Interviewer: The target is a peroxiredoxin from Limnochorda pilosa, and this may be one domain of it: MDDAPKLSVVLLSPELSKLHAGALMASVAASSGMTVNVFASMGALGQFRRQVVEERRFVVDEVGRELLAKDVPLFHRMLADARDLGDLHVYGCAMAADLMGWRDEDFLDLVEDVIGVAAFFGKSEGAQVITI
The starting binder is a nanobody of 118 residues: QVQLVETGGGLVQPGGSLKLSCAASGSISSLDLMGWYRQAPGKQRELVATMLSGGITRSEDSVKGRFTISRDNAKNTVYLQMNSLKPEDTAVYYCNALAGLLYVQHYWGQGTQVTVSS
Where does the binder sit on the target?

Designer: On a patch made mostly of helix. The target's H20, L24, S27, V28, A30, S31 and S32 supply one part of it, and K70, M78, D84 and L85 another, with the loop residues P5, G33, V72 and P73 alongside. So the surface mixes greasy side chains with small polar serines, and the acidic D2 and D3 lie at its edge. Positions are counted straight along each chain, not by an antibody scheme.

Interviewer: And which binder residues make the contacts?

Designer: In CDR1, L33 rests against the target's S31. In CDR2, T50 and L52 lie on S32, while R58 packs against P5 and its side chain hydrogen-bonds to the backbone of S32. In CDR3, the backbone of L102 hydrogen-bonds to H20, Y103 covers V72 and P73, and V104 fits among L24, S27 and M78. H106 joins the framework residues Y37 and W108 against L85. One blemish is the binder's D61, which sits near the target's D3 with the same negative charge.

Interviewer: How firm is all this?

Designer: The structures are models, and every verdict on binding is a prediction resting on a computed score of the modelled interface; nothing here is measured. Each candidate is compared with the baseline, meaning the best design so far.

Interviewer: Start with L33F. What is at stake there?

Designer: L33 is the CDR1 leucine touching the target's S31, and the substitution trades it for a larger, flat aromatic ring. The candidate comes out behind in the prediction, so the baseline keeps its leucine. The model gives no trustworthy placement for F33, so its contacts can't be read. My inference is that the ring is too bulky for this spot beside the serine.

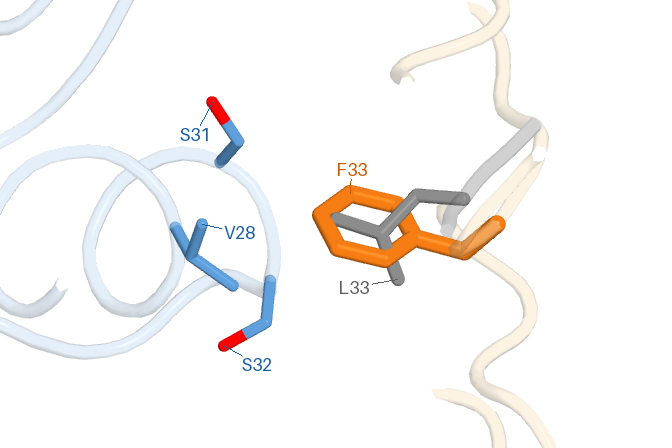
Close-up of L33F in the binder, with the old side chain in gray, the new one in orange and the target's V28, S31 and S32 in blue. Throughout, dashed lines are the polar contacts of just the one model drawn; the text goes by what most predictions agree on, which may be fewer bonds.

Interviewer: Now L102E, in CDR3. What does that leucine do?

Designer: Its backbone holds the hydrogen bond to the target's H20. The substitution leaves the backbone chemistry in place but turns a greasy side chain into a negatively charged one. It is predicted to impair binding, and the baseline stands. E102 has no reliable modelled position either. The target's K70 is nearby and positive, yet any attraction to it isn't enough; perhaps a charged side chain simply suits this largely greasy neighborhood poorly.

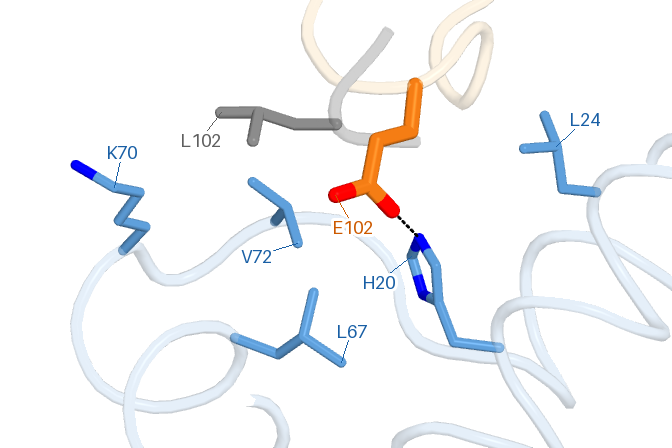
Close-up of L102E in the binder, with the target's H20, L24, L67, K70 and V72.

Interviewer: Back to position 33 with L33Y. Does a hydroxyl on the ring change the picture?

Designer: The leucine being replaced still touches only S31, and tyrosine offers a polar group that could, in principle, suit a serine. In the prediction, though, this candidate falls far behind the baseline, which is unchanged. Again the new side chain can't be placed with confidence. The likely reason is size once more, with the added polar group bringing no rescue.

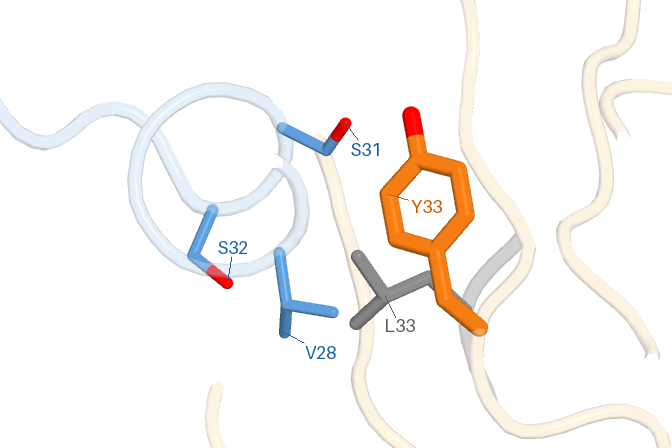
Close-up of L33Y in the binder, with the target's V28, S31 and S32.

Interviewer: V104F puts a ring in CDR3 instead. What does V104 hold on to?

Designer: It packs against the target's L24, S27 and M78, a mostly greasy pocket that might welcome a bigger side chain. Predicted binding stays about level, so the valine is kept. F104 holds L24 and M78 but exchanges S27 for V28. Around it, L98 gains V28, L102 reaches K70 but loses its backbone hydrogen bond to H20, and the side chain of Y103 bonds to the backbone of K70 while leaving P73. Gains and losses probably cancel.

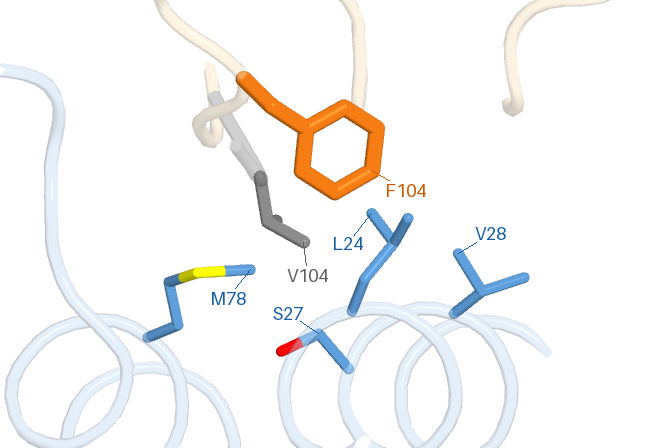
Close-up of V104F in the binder, with the target's L24, S27, V28 and M78.

Interviewer: L33W is the largest side chain available at position 33. What happens?

Designer: It asks whether a broad greasy surface can do more than leucine's modest contact with S31. The candidate is predicted to impair binding badly, and the baseline doesn't move. No dependable position emerges for W33. Bulk seems the simplest explanation, since phenylalanine, tyrosine and tryptophan all lose ground here.

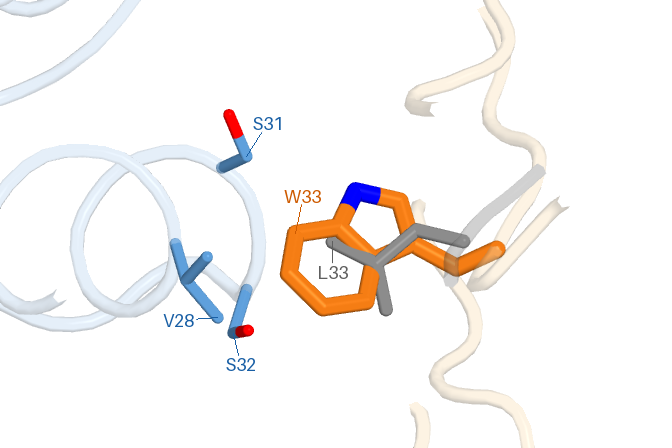
Close-up of L33W in the binder, with the target's V28, S31 and S32.

Interviewer: Then L33G goes the other way and removes the side chain. Is less better?

Designer: Glycine gives up the leucine's contact with S31 altogether and makes the loop more flexible. It comes out behind in the prediction, so L33 remains. The model isn't confident about the placement of this candidate. Taken with the larger residues, the result suggests that a mid-sized greasy side chain fits: something should fill the space, but not an aromatic ring.

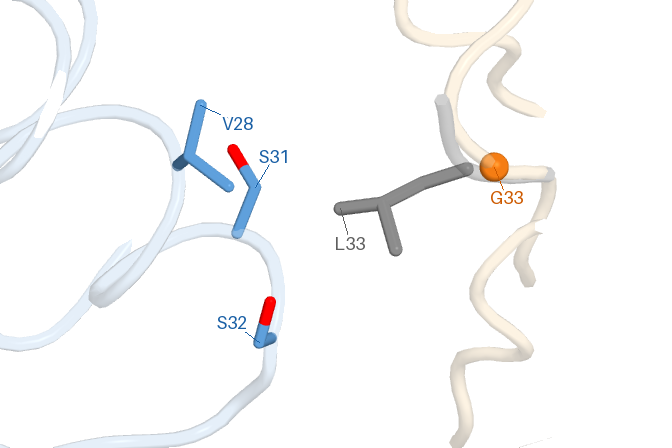
Close-up of L33G in the binder, with the target's V28, S31 and S32.

Interviewer: R58K keeps the positive charge in CDR2. What could be lost?

Designer: R58 packs on the target's P5 and bonds through its side chain to the backbone of S32. Lysine is also long and positive, but it has a single amine where arginine has a broad group with several hydrogen-bonding nitrogens. Binding is predicted to be impaired, and the arginine stays. K58 touches S32 but loses both P5 and the hydrogen bond. New contacts from L102 to K70 and from H106 to S31 don't make up for it. Charge alone, it seems, is not what this position supplies.

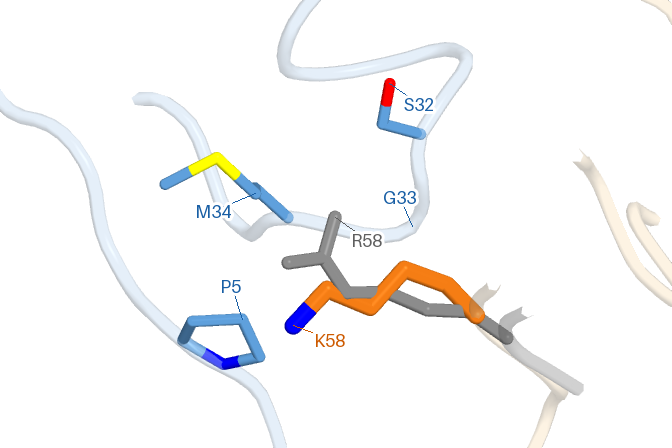
Close-up of R58K in the binder, with the target's P5, S32, G33 and M34.

Interviewer: Next door is S59Y. Does S59 touch the target?

Designer: Not steadily. The substitution tests whether a large aromatic side chain can reach out from CDR2 and find something. The prediction hardly moves, and the baseline is kept as it is. Y59 makes no lasting contact either, which fits a position lying just outside the interface.

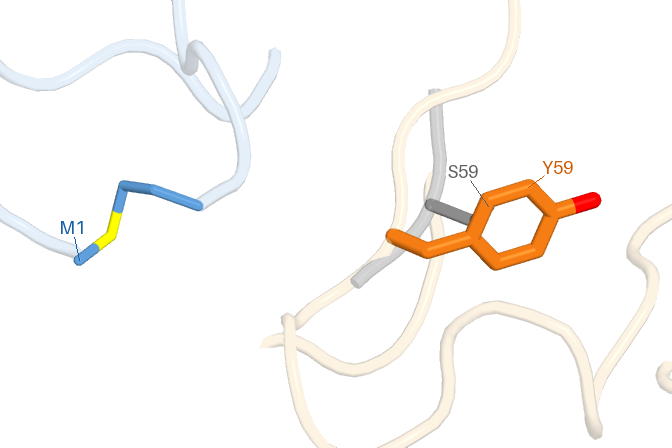
Close-up of S59Y in the binder, with the target's M1.

Interviewer: L101G takes a leucine out of CDR3. What was it doing?

Designer: Very little directly: L101 only grazes the target's L24. Glycine removes the greasy side chain and frees the backbone. This candidate is predicted to improve binding, and L101G enters the baseline. Position 101 still just brushes L24, while neighboring L102 now packs on K70. Losing a nearly idle side chain should cost little, but the contacts don't firmly explain a gain.

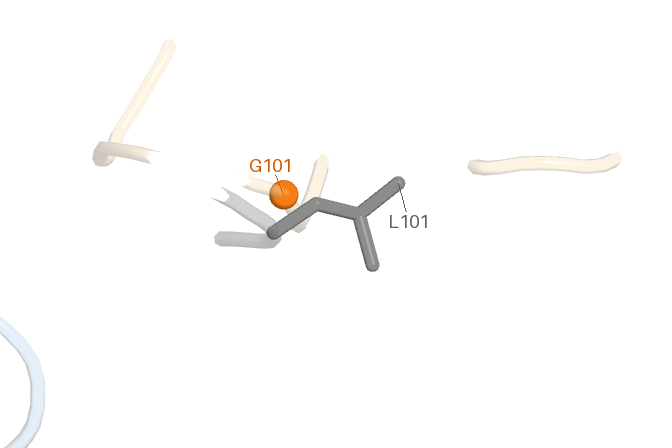
Close-up of L101G in the binder, where no target residue is close enough to be drawn.

Interviewer: I56V trims a CDR2 side chain by one carbon. Any contact there?

Designer: None that holds, and both residues are greasy and branched. The candidate finishes about even with the baseline, so I56 stays. V56 has no steady contact either. A small change away from the target gives the prediction little to respond to.

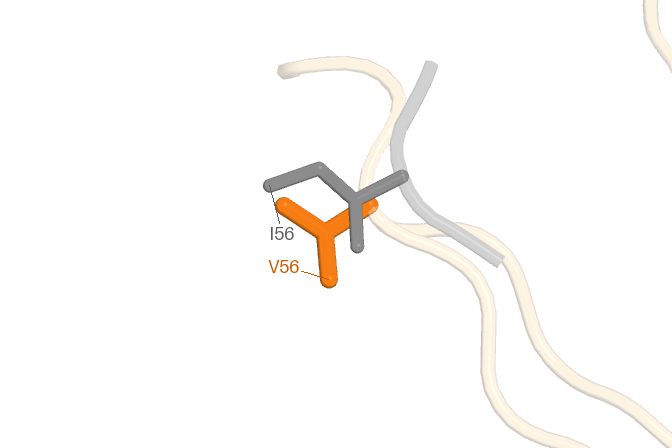
Close-up of I56V in the binder, where no target residue is close enough to be drawn.

Interviewer: A99R is a much bigger change, from a tiny side chain to a long charged one. What does A99 touch?

Designer: Nothing steadily, although it sits in CDR3 close to residues that do. The substitution comes out ahead in the prediction, and the baseline now carries A99R with L101G. Yet R99 forms no steady contact, and the packing of L102 on K70 disappears. The target has more acidic than basic residues, so a general attraction between charges is possible, but the modelled contacts don't show it.

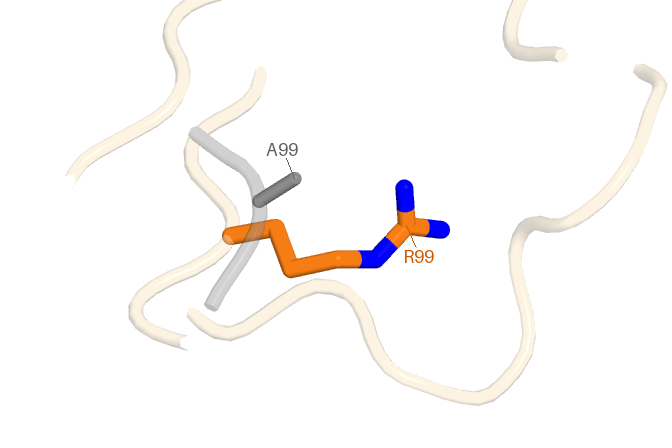
Close-up of A99R in the binder, where no target residue is close enough to be drawn.

Interviewer: L98I only moves a branch. Can that matter?

Designer: L98 lies at the start of CDR3 and lightly touches the target's V28 and S31. Isoleucine is just as greasy and has the same number of carbons, but it branches closer to the backbone. The candidate is predicted to be far worse, and the leucine is retained. I98 actually packs more firmly on S31, and L102 regains K70. Against that, D61 loses its contact with M1 and its side-chain hydrogen bond to the backbone of D2, and V104 lets go of M78. The change of shape may unsettle the loop, though so large a drop isn't fully explained.

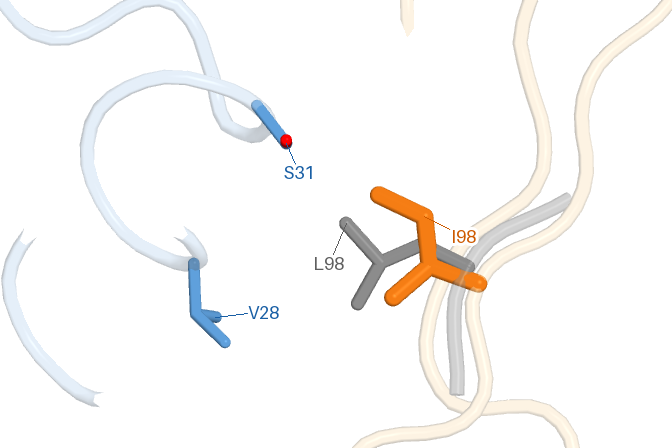
Close-up of L98I in the binder, with the target's V28 and S31.

Interviewer: Y103F strips the hydroxyl from a tyrosine. Does the hydroxyl matter?

Designer: Y103 covers the target's V72 and P73 in CDR3, and phenylalanine keeps the ring. Predicted binding is essentially unchanged, so the baseline keeps the tyrosine. F103 lies on the same two residues, while a salt bridge between the binder's K64 and the target's D2 is lost. The ring appears to do the work here, with the hydroxyl dispensable.

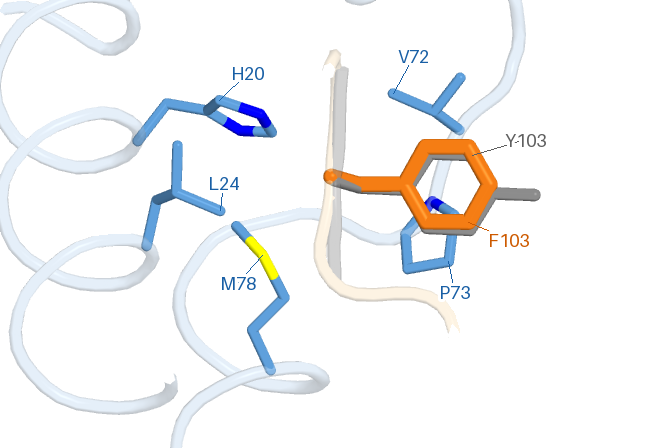
Close-up of Y103F in the binder, with the target's H20, L24, V72, P73 and M78.

Interviewer: And Y103V, which removes the ring as well?

Designer: Valine remains greasy but is much smaller than the tyrosine that spans V72 and P73. This one comes out behind in the prediction, and Y103 stays in place. V103 keeps V72, drops P73 and picks up M78, a residue V104 then gives up. D61 also loses M1 and its bond to the backbone of D2. Since phenylalanine holds level and valine doesn't, the flat aromatic surface looks like the useful part.

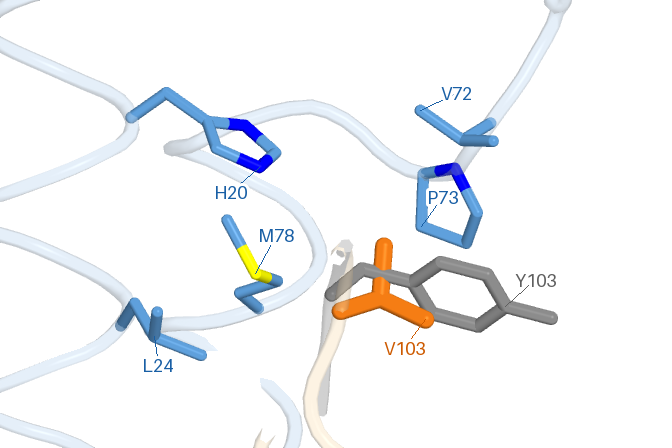
Close-up of Y103V in the binder, with the target's H20, L24, V72, P73 and M78.

Interviewer: L31F returns to CDR1. Is position 31 like position 33?

Designer: Not by its contacts: L31 has no steady hold on the target, whereas L33 does. The substitution is predicted to improve binding, and F31 joins the baseline. The new ring makes no steady contact, and elsewhere D61 loses M1, K64 loses its salt bridge with D2, and V104 loses S27. The contacts therefore don't explain the gain. An effect on the shape of the loop is conceivable, but that is a guess.

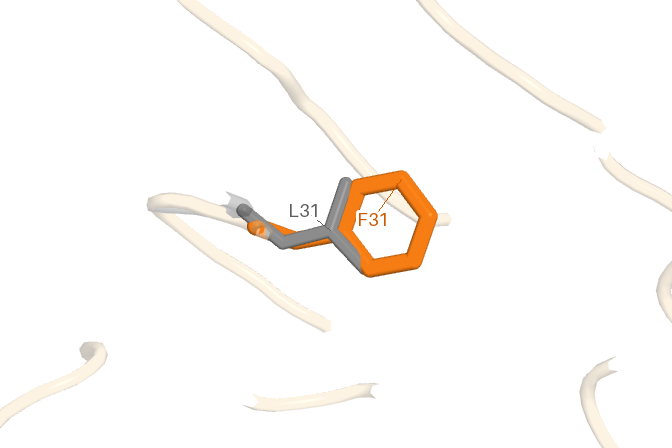
Close-up of L31F in the binder, where no target residue is close enough to be drawn.

Interviewer: G100A adds a single methyl group in CDR3. What does G100 contribute?

Designer: No steady contact. Alanine adds a little greasy surface and makes the backbone less flexible. It comes out ahead in the prediction, so the baseline takes on G100A. A100 now lightly meets the target's L24 and V28, and V104 packs on S27 again. A small nonpolar group beside two nonpolar residues is a sensible match, though the new touch is faint.

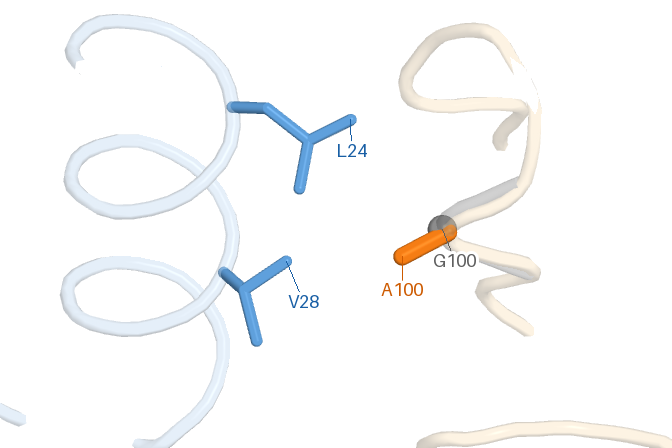
Close-up of G100A in the binder, with the target's L24 and V28.

Interviewer: R58D reverses the charge in CDR2. What does R58 hold in this baseline?

Designer: More than at the start: it packs on P5 and G33, and its side chain bonds to both the backbone and the side chain of S32. Aspartate is short and negative. Binding is predicted to be impaired, and the arginine is kept. D58 barely reaches S32 and G33, and L33 loses its packing on S32, although T50 gains a side-chain bond to the backbone of S31. The shorter side chain can't replace arginine's reach, and its negative charge near the acidic D2 and D3 probably doesn't help.

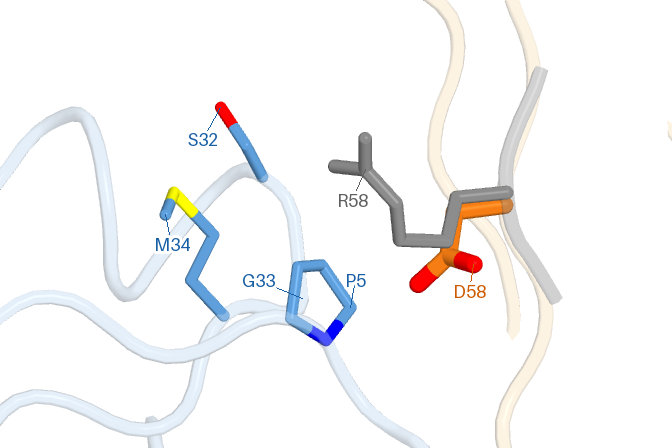
Close-up of R58D in the binder, with the target's P5, S32, G33 and M34.

Interviewer: So which design stands as the best overall?

Designer: The one carrying L31F + A99R + G100A + L101G, which is predicted to bind far better than the start: QVQLVETGGGLVQPGGSLKLSCAASGSISSFDLMGWYRQAPGKQRELVATMLSGGITRSEDSVKGRFTISRDNAKNTVYLQMNSLKPEDTAVYYCNALRAGLYVQHYWGQGTQVTVSS

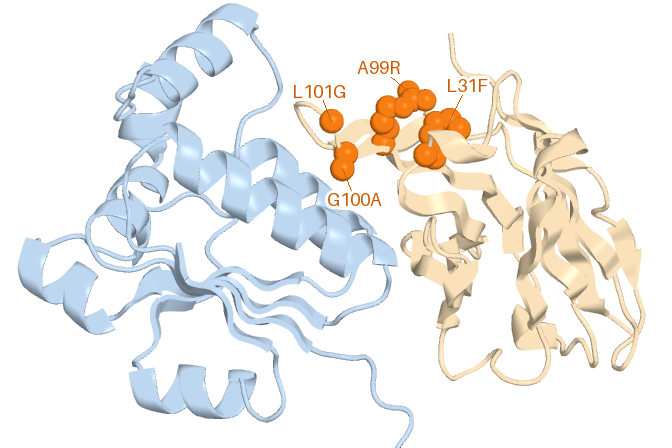
The whole final complex, with the target in pale blue, the binder in pale orange and the side chains of L31F, A99R, G100A and L101G as orange spheres.

Interviewer: What does this target want from a binder?

Designer: The predictions favor keeping the side chains that already grip and adjusting the loops around them. At 33, beside S31 and S32, they favor leucine: glycine and phenylalanine both lose ground, and tyrosine and tryptophan lose far more. At 58 they favor arginine, which reaches P5, G33 and S32 together; lysine's charge isn't a substitute, and aspartate fails too. At 103 they favor an aromatic ring over V72 and P73, with tyrosine and phenylalanine about equal and valine weaker.

Interviewer: And the rest of CDR3?

Designer: Position 104 needs a greasy side chain for L24 and M78, and valine or phenylalanine serves about equally. Position 102 is best left without a negative charge, though glutamate is the only alternative tried. Position 98 favors leucine, and even isoleucine costs a great deal. T50, L52, Y37, H106 and W108 also touch the target in the final model, but no substitution tests them.

Interviewer: What about the four changes that are kept?

Designer: Each comes out ahead when added, but mostly not through contacts of its own. Arginine at 99, alanine at 100, glycine at 101 and phenylalanine at 31 are favored in this background, and whether they'd help in another binder is open. Positions 56 and 59, which have no steady contact, show no real change when altered. So the things to avoid are aromatic bulk at 33, a shortened or negative side chain at 58, and the loss of the ring at 103.